Student: The target is the DUF6894 domain-containing protein from a Sphingomonadales bacterium.

Target sequence: MPVYHFHVVDEGTMSTPEVCEFANLSVARAEAVRLFGGLVRDRPNIRHDDELCVRVTDDCGLALFDLTLIVTEAPVLRAPIQPIA

Starting nanobody, numbered sequentially: DVQLVESGGGSVQAGGSLRLSCAASGKTSSFYYMGWFRQAPGKEREGVAAGSILDGETYYADSVKGRFTVSLDNAENTVYLQMNSLKPEDTALYYCAAARLGSDGWQKGRNWKYWGQGTQVTVSS

Computed backbone of the complex, before any changes:
């Protein structure tokens, strides 16, 4: 049964890969989507600069696909509150 | 850090029933699957039943399908195993476990990170 490595990149830190067996890439992708959904649910305060990615490789390290969260905020929301001076 | 505490084990006659419970505490956001494994003396630990916290899907070993039911109480971070029509070959130490990822190879236990201490189930003929 093919082996896949699941890497979670959170705040620029890549976790130790979790190793899982799946019948094929389609099943592995479905599980990656489920994992990604759980991670997003657990982070309700995620912001423009926050990094969240699930990267899946084969057993040889070949990158197969990435799931990446992109949050785009208007520039005024990224800056400190502008003082009225 | 995650702690898993099993309860409900015991001795029962063949054909009887038992219900196991496992309560998780600590950083419960660290996993999305809970399940049950068992190990009989002289045998390898094997997966019995598991469930997904995220979508509620359940999975069973062929040897228990139709007799055992796994259920999850997400509000209490608790997994249950209802064991009916018990047979002497079900005698084993039963472990609760938790995992972040599912796997088609889940029954081998390699992708499961958190484990309880086990609760004994003994089925007399």
């Amino acid at each position: 049964m093919p082996v896949y490595h699941f890497h979670v990149v959170d705040e620029g830190t890549m976790s130790t890969p979790e190793v899982c067996e799946f019948a094929n890439l389609s099943v592995a992708r479905a599980e990656a989507v489920r994992l990604f959904g759980g991670l997003v649910r657990d982070r309700p305060n995620i912001r423009h600069d926050d990094e969240l990615c699930v990267r899946v490789t084969d057993d040889c390290g070949l990158a197969l696909f990435d799931l990446t969260l992109i949050v785009t905020e208007a520039p005024v929301l990224r800056a400190p509150i502008q003082p009225i001076a | 850090d995650v702690q898993l505490v099993e309860s409900g084990g015991g001795s029962v006659q063949a054909g009887g029933s038992l219900r196991l419970s496992c309560a998780a505490s600590g950083k419960t956001s660290s996993f999305y699957y809970m399940g049950w494994f068992r190990q009989a003396p002289g045998k390898e630990r094997e997966g019995v039943a598991a469930g997904s916290i995220l979508d509620g899907e359940t999975y069973y070993a062929d040897s228990v399908k139709g007799r055992f039911t796994v259920s999850l109480d997400n509000a209490e971070n608790t997994v249950y195993l209802q064991m009916n029509s018990l047979k002497p070959e079900d005698t084993a130490l039963y472990y609760c476990a938790a995992a972040r990822l599912g796997s088609d190879g889940w029954q081998k236990g390699r992708n499961w990170k958190y484990w309880g201490q086990g609760t004994q189930v003994t089925v007399s003929s």

The structures here are predictions, and every verdict on binding is computed from them rather than measured. What does L101F do in the nanobody's CDR3?

Tutor: This mutant is predicted to bind more weakly than the starting design, our reference. Leu101 nestles against the target's Phe6, Glu18, Cys20, Glu31 and Leu35, where strands meet a helix. The phenylalanine mutant has no reliable pose, but a rigid ring may be too bulky there.

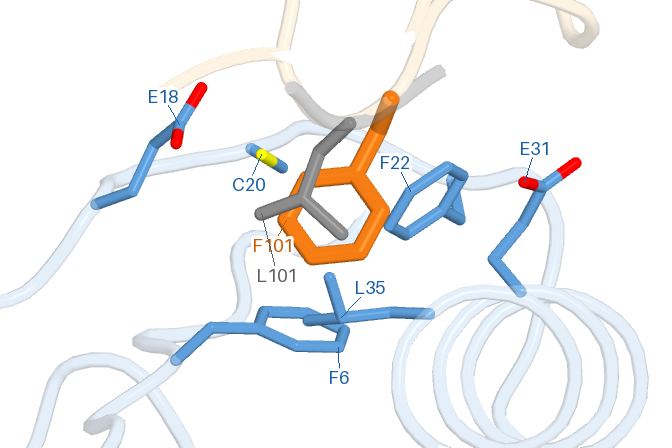
L101F is shown near target Phe6, Cys20 and Leu35, with the old side chain gray, the new one orange and target residues blue. Each close-up shows one of several predicted models, with close polar atoms joined by dashes; a bond that most other predictions lack is treated as absent in the text.

Student: What about Y33V, in CDR1?

Tutor: The swap is predicted to be severely damaging. The binder's Tyr33 rests against target Glu31 and hydrogen-bonds to it. The mutant cannot be placed with confidence, though valine plainly lacks both tyrosine's reach and its hydroxyl.

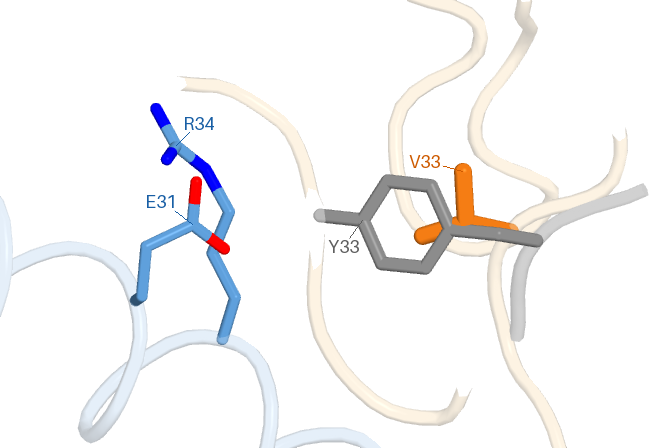
Y33V is shown beside target Glu31 and Arg34.

Student: And L101Q?

Tutor: Much weaker binding is predicted, with no trustworthy pose. Glutamine would put a polar amide where leucine touches the target's hydrophobic Phe6, Cys20 and Leu35, probably giving up water without finding good hydrogen-bond partners.

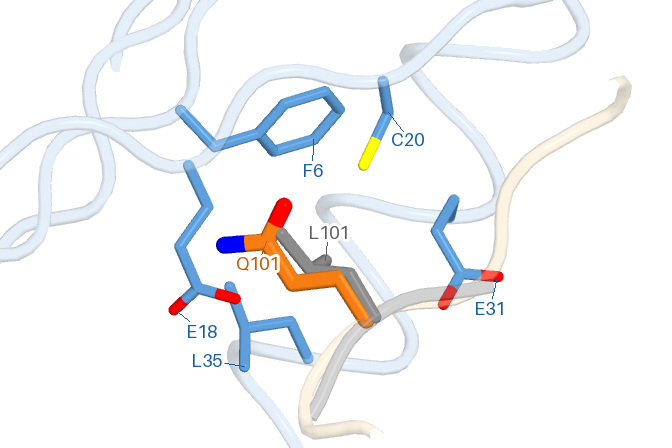
L101Q is overlaid on the reference pose near target Phe6, Cys20 and Leu35.

Student: How do R100Y and D104L fare together in CDR3?

Tutor: The pair is predicted to be damaging. In the reference, Arg100 lies against target Leu35 and forms a salt bridge with Glu18. The binder's Asp104 touches target Met1 and Phe22 and hydrogen-bonds to the backbone of Glu21 and Ala23. Tyrosine cannot supply arginine's charge, but with both swaps present and the pose uncertain, neither can be singled out.

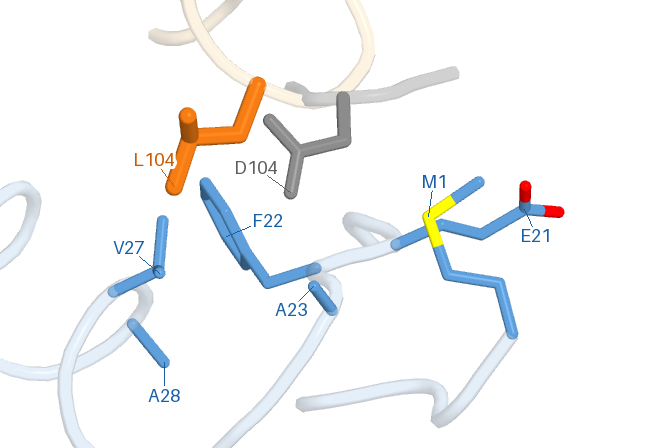
D104L is overlaid on the reference pose near target Met1, Glu21, Phe22 and Ala23.

Student: What happens with D104Y alone?

Tutor: It is predicted to be tolerated, leaving binding about the same and the reference in place. Tyr104 moves to target Val27, Ala30 and Glu31, with a backbone hydrogen bond to Glu31. The binder's Ser103 also bonds to Glu31, and Asn111 reaches target Cys20 and Glu21. However, Tyr33 loses Glu31 and Arg100 loses its salt bridge, so gains and losses may cancel.

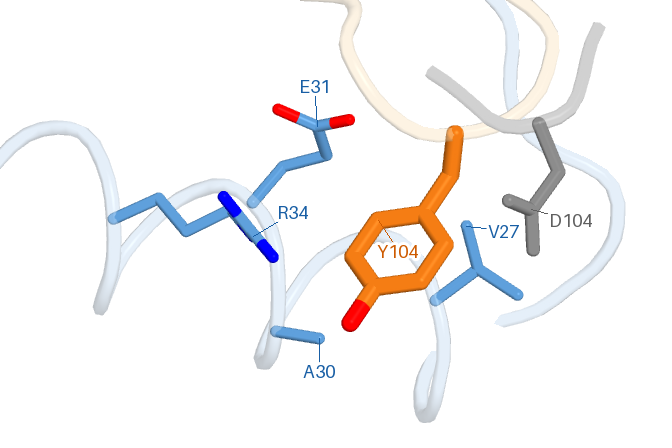
D104Y is shown near target Val27, Ala30 and Glu31, with the old binder overlaid on the new pose.

Student: Suppose we combine R100G and L101N?

Tutor: That mutant is predicted to bind far more weakly, and its placement is unclear. Glycine removes the side chain that pairs with target Glu18, while asparagine brings a polar group to the patch around Phe6. Either or both could be responsible.

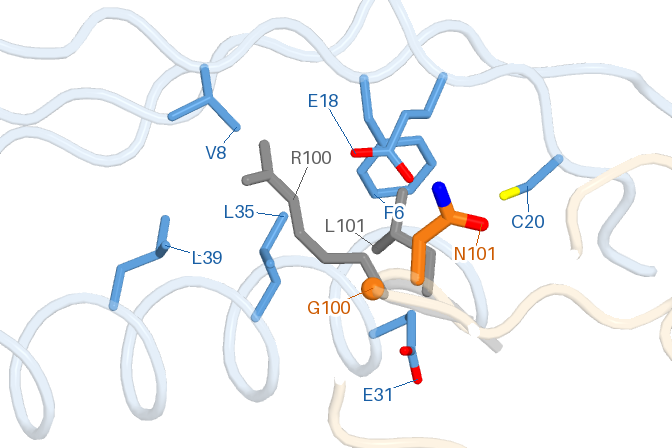
R100G and L101N are overlaid on the reference pose near target Phe6, Glu18 and Leu35.

Student: What does Y33K do?

Tutor: Weaker binding is predicted. Lysine could in principle pair with target Glu31, but no dependable pose emerges. Its flexible chain may be a poor substitute for a flat ring that holds a hydroxyl in place.

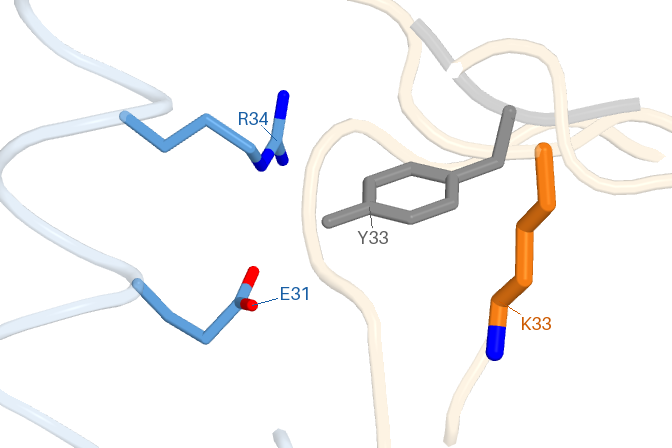
Y33K is shown beside target Glu31 and Arg34.

Student: And L101Y?

Tutor: This swap is predicted to be highly damaging, again without a credible pose. Tyrosine combines bulk with a polar tip, and the phenylalanine and glutamine mutants suggest that the patch around target Phe6 and Leu35 welcomes neither.

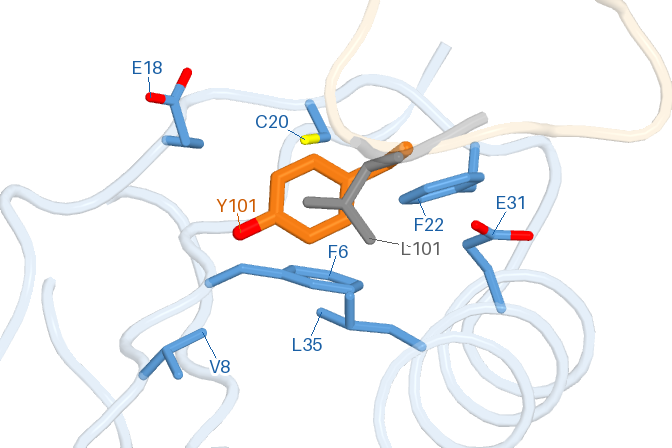
L101Y is shown among target Phe6, Glu18, Cys20 and Leu35.

Student: What about S29A, in CDR1?

Tutor: Predicted binding is essentially unchanged, so the reference keeps Ser29. Serine and alanine both just graze target Asp42, which suggests the hydroxyl contributes little.

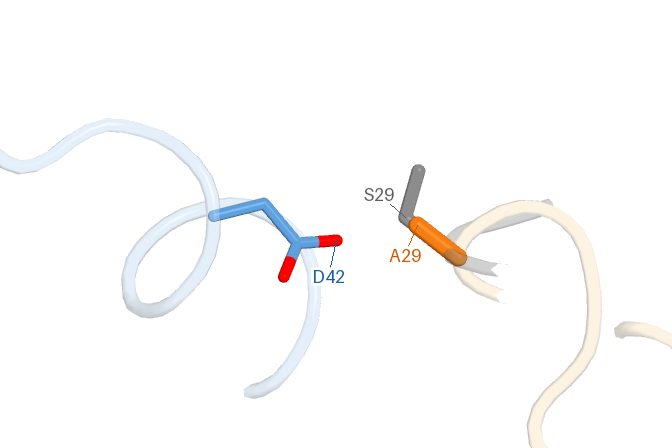
S29A is shown near target Asp42.

Student: How does L101V fare?

Tutor: It is predicted to bind more tightly and becomes the reference. Val101 touches the same target residues as leucine: Phe6, Glu18, Cys20, Glu31 and Leu35, so its partners alone don't explain the gain. A shorter, beta-branched side chain may fit more easily while staying nonpolar, consistent with the results for rings and glutamine.

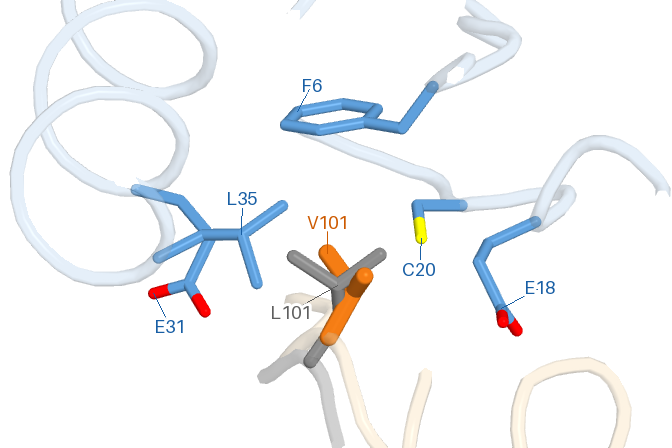
L101V is shown among target Phe6, Glu18, Cys20, Glu31 and Leu35.

Student: From there, what do V101L and D104S do?

Tutor: Together they are predicted to be damaging, so Val101 and Asp104 stay. The restored leucine misses target Glu18. Ser104 keeps Phe22, but exchanges aspartate's contacts with Met1, Glu21 and Ala23 for a backbone bond to Glu31. The binder's Ser103 also engages Glu31, while Tyr33 loses it. Undoing the valine plausibly costs something, but serine's share is unknown.

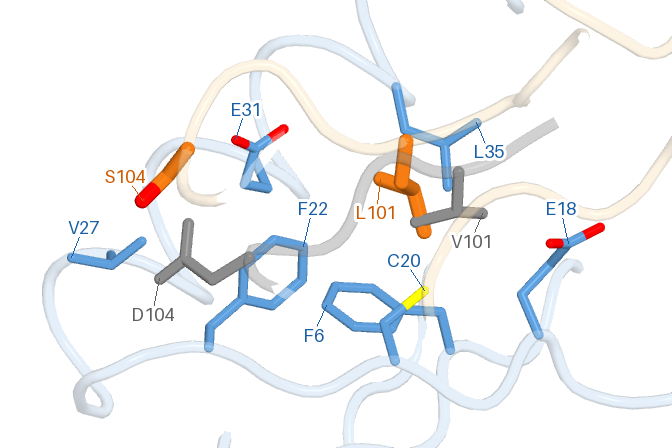
V101L and D104S are shown near target Phe6, Glu18, Phe22 and Glu31.

Student: What about G102F with G105L, both in CDR3?

Tutor: Tighter binding is predicted, and both swaps enter the reference. Gly105 only brushes target Met1 and Glu21, whereas Leu105 packs against them, probably burying more nonpolar surface. Phe102 keeps glycine's backbone hydrogen bond to Glu31, with no clear packing by its ring. The binder's Leu54 gains target Arg41 and Asn111 gains Cys20, while Arg100 loses Val8 and Val101 loses Leu35. Neither swap appears alone, so the credit belongs to the pair.

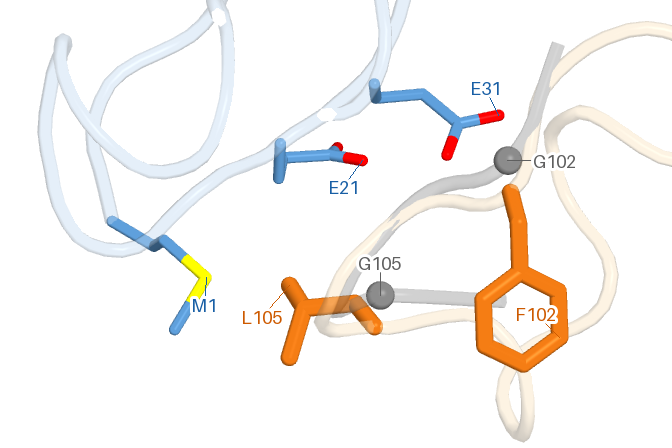
G102F and G105L are shown near target Met1, Glu21 and Glu31.

Student: And D104F on that background?

Tutor: The mutant is predicted to bind much more weakly. It has no convincing pose to set against aspartate's contacts around target Glu21 to Ala23. Tyrosine was tolerated in a rearranged interface, so size alone is an unlikely explanation. The missing hydroxyl or the now bulkier loop might matter.

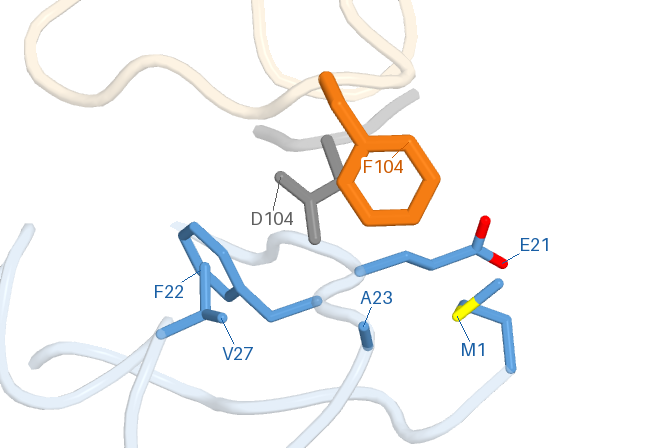
D104F is shown near target Met1, Glu21, Phe22 and Ala23.

Student: What does L105F do?

Tutor: It is predicted to be damaging. Phe105 still lies against target Met1 and Glu21, but the binder's Asp104 loses Met1, Ser103 loses Cys20, and Leu54 loses Arg41. The larger ring may nudge other residues away without finding new partners.

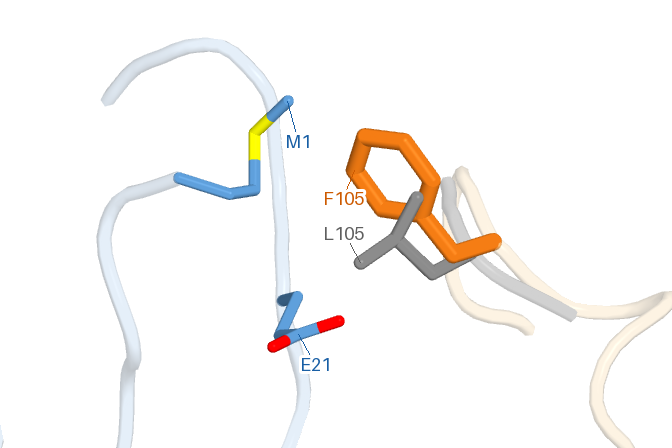
L105F is shown beside target Met1 and Glu21.

Student: How about S30G, in CDR1?

Tutor: This swap is predicted to be advantageous and joins the reference. Ser30 has no consistent target contact, and Gly30 only skims Leu35 and Leu39, so the effect is probably indirect: glycine's flexibility may let the binder settle differently. Its Tyr32 now packs against target Asp42, and Arg100 hydrogen-bonds to Ser15. Leu54 shifts from target Gly38 and Arg41 to Arg34, while Tyr33 stops packing against Glu31 but keeps its hydrogen bond.

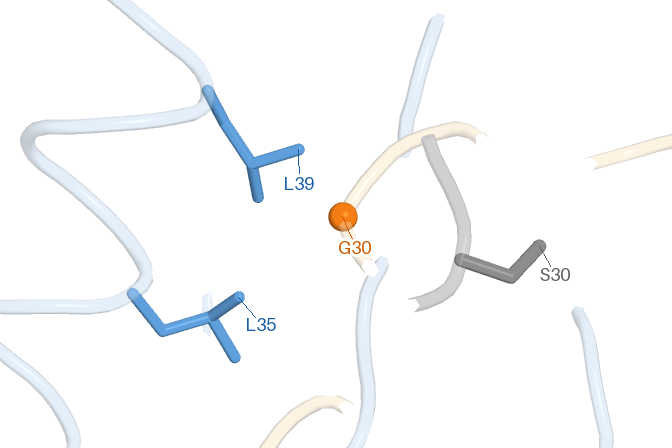
S30G is shown near target Leu35 and Leu39, with the old binder overlaid on the new pose.

Student: What happens with Y33I and F102I?

Tutor: The double mutant is predicted to bind more weakly. Both old residues hydrogen-bond to target Glu31, whereas Ile33 makes no lasting contact and Ile102 only grazes Phe22 and Glu31. Losing those bonds may outweigh gains elsewhere, such as the binder's Val101 regaining Leu35, though the two swaps cannot be separated.

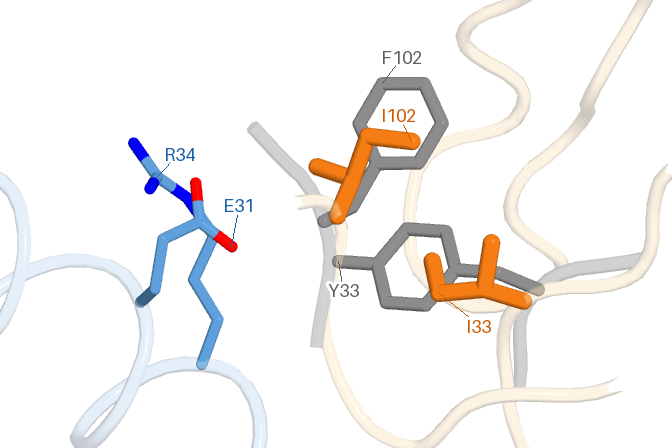
Y33I and F102I are shown near target Glu31 and Arg34.

Student: And Y33R?

Tutor: It is predicted to be damaging, even though Arg33 replaces tyrosine's hydrogen bond with a salt bridge to target Glu31. The binder's Val101 loses Glu31 while gaining Phe22 and a backbone bond to Glu18. Arg100 also gains a backbone bond to Glu18 but loses Ser15, and Arg110 loses Val19. As with lysine, opposite charge seems not to compensate for tyrosine's shape.

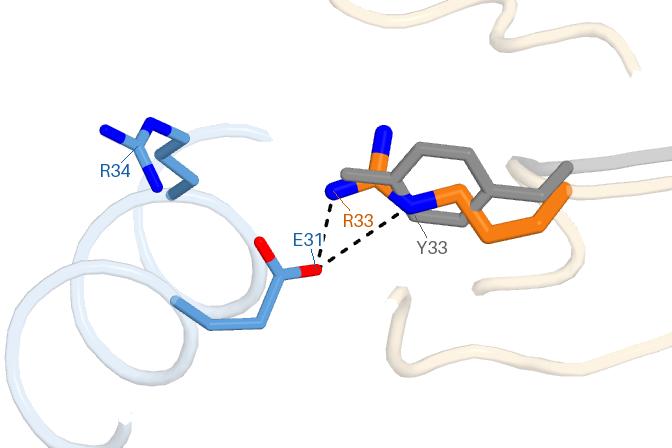
Y33R is shown beside target Glu31 and Arg34.

Student: Which design comes out best overall?

Tutor: The one carrying S30G, L101V, G102F and G105L. It is predicted to bind far more tightly than the starting nanobody, although its modelled interface is only moderately confident.

Final sequence: DVQLVESGGGSVQAGGSLRLSCAASGKTSGFYYMGWFRQAPGKEREGVAAGSILDGETYYADSVKGRFTVSLDNAENTVYLQMNSLKPEDTALYYCAAARVFSDLWQKGRNWKYWGQGTQVTVSS

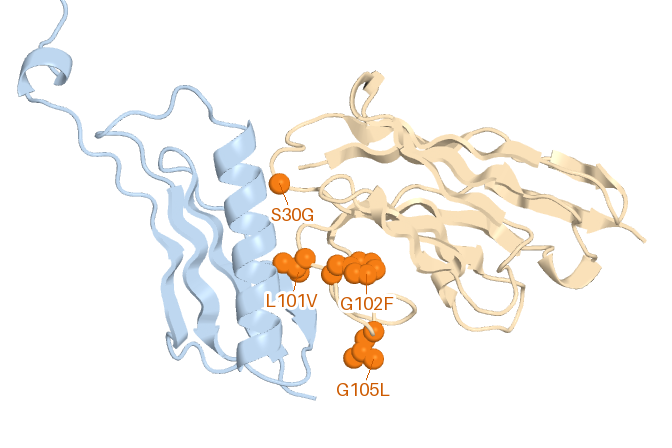
The final complex is shown with the target pale blue, the binder pale orange and the changed side chains as orange spheres.

Student: So what does this target want from a binder?

Tutor: The predictions favor a compact nonpolar side chain at binder position 101, against target Phe6, Glu18, Cys20 and Glu31. Valine does best, while rings and glutamine fare poorly. They also favor keeping Tyr33 bonded to Glu31, since valine, lysine and arginine all weaken predicted binding. Along the same helical face, the binder's Tyr32 engages Leu35, Gly38, Leu39 and Asp42, Leu54 meets Arg34, and glycine is preferred to serine at position 30.

The target's acidic strand residues meet positive partners in the model: Glu18 pairs with the binder's Arg100 and Lys113, and Glu21 with Arg110, although no single swap tests these. Phe102 and Leu105 are favored together, with the former's backbone bonded to Glu31 and the latter covering Met1 and Glu21. The predictions argue against phenylalanine at 104 or 105, and against trading Tyr33 for a charge just because an acid lies nearby.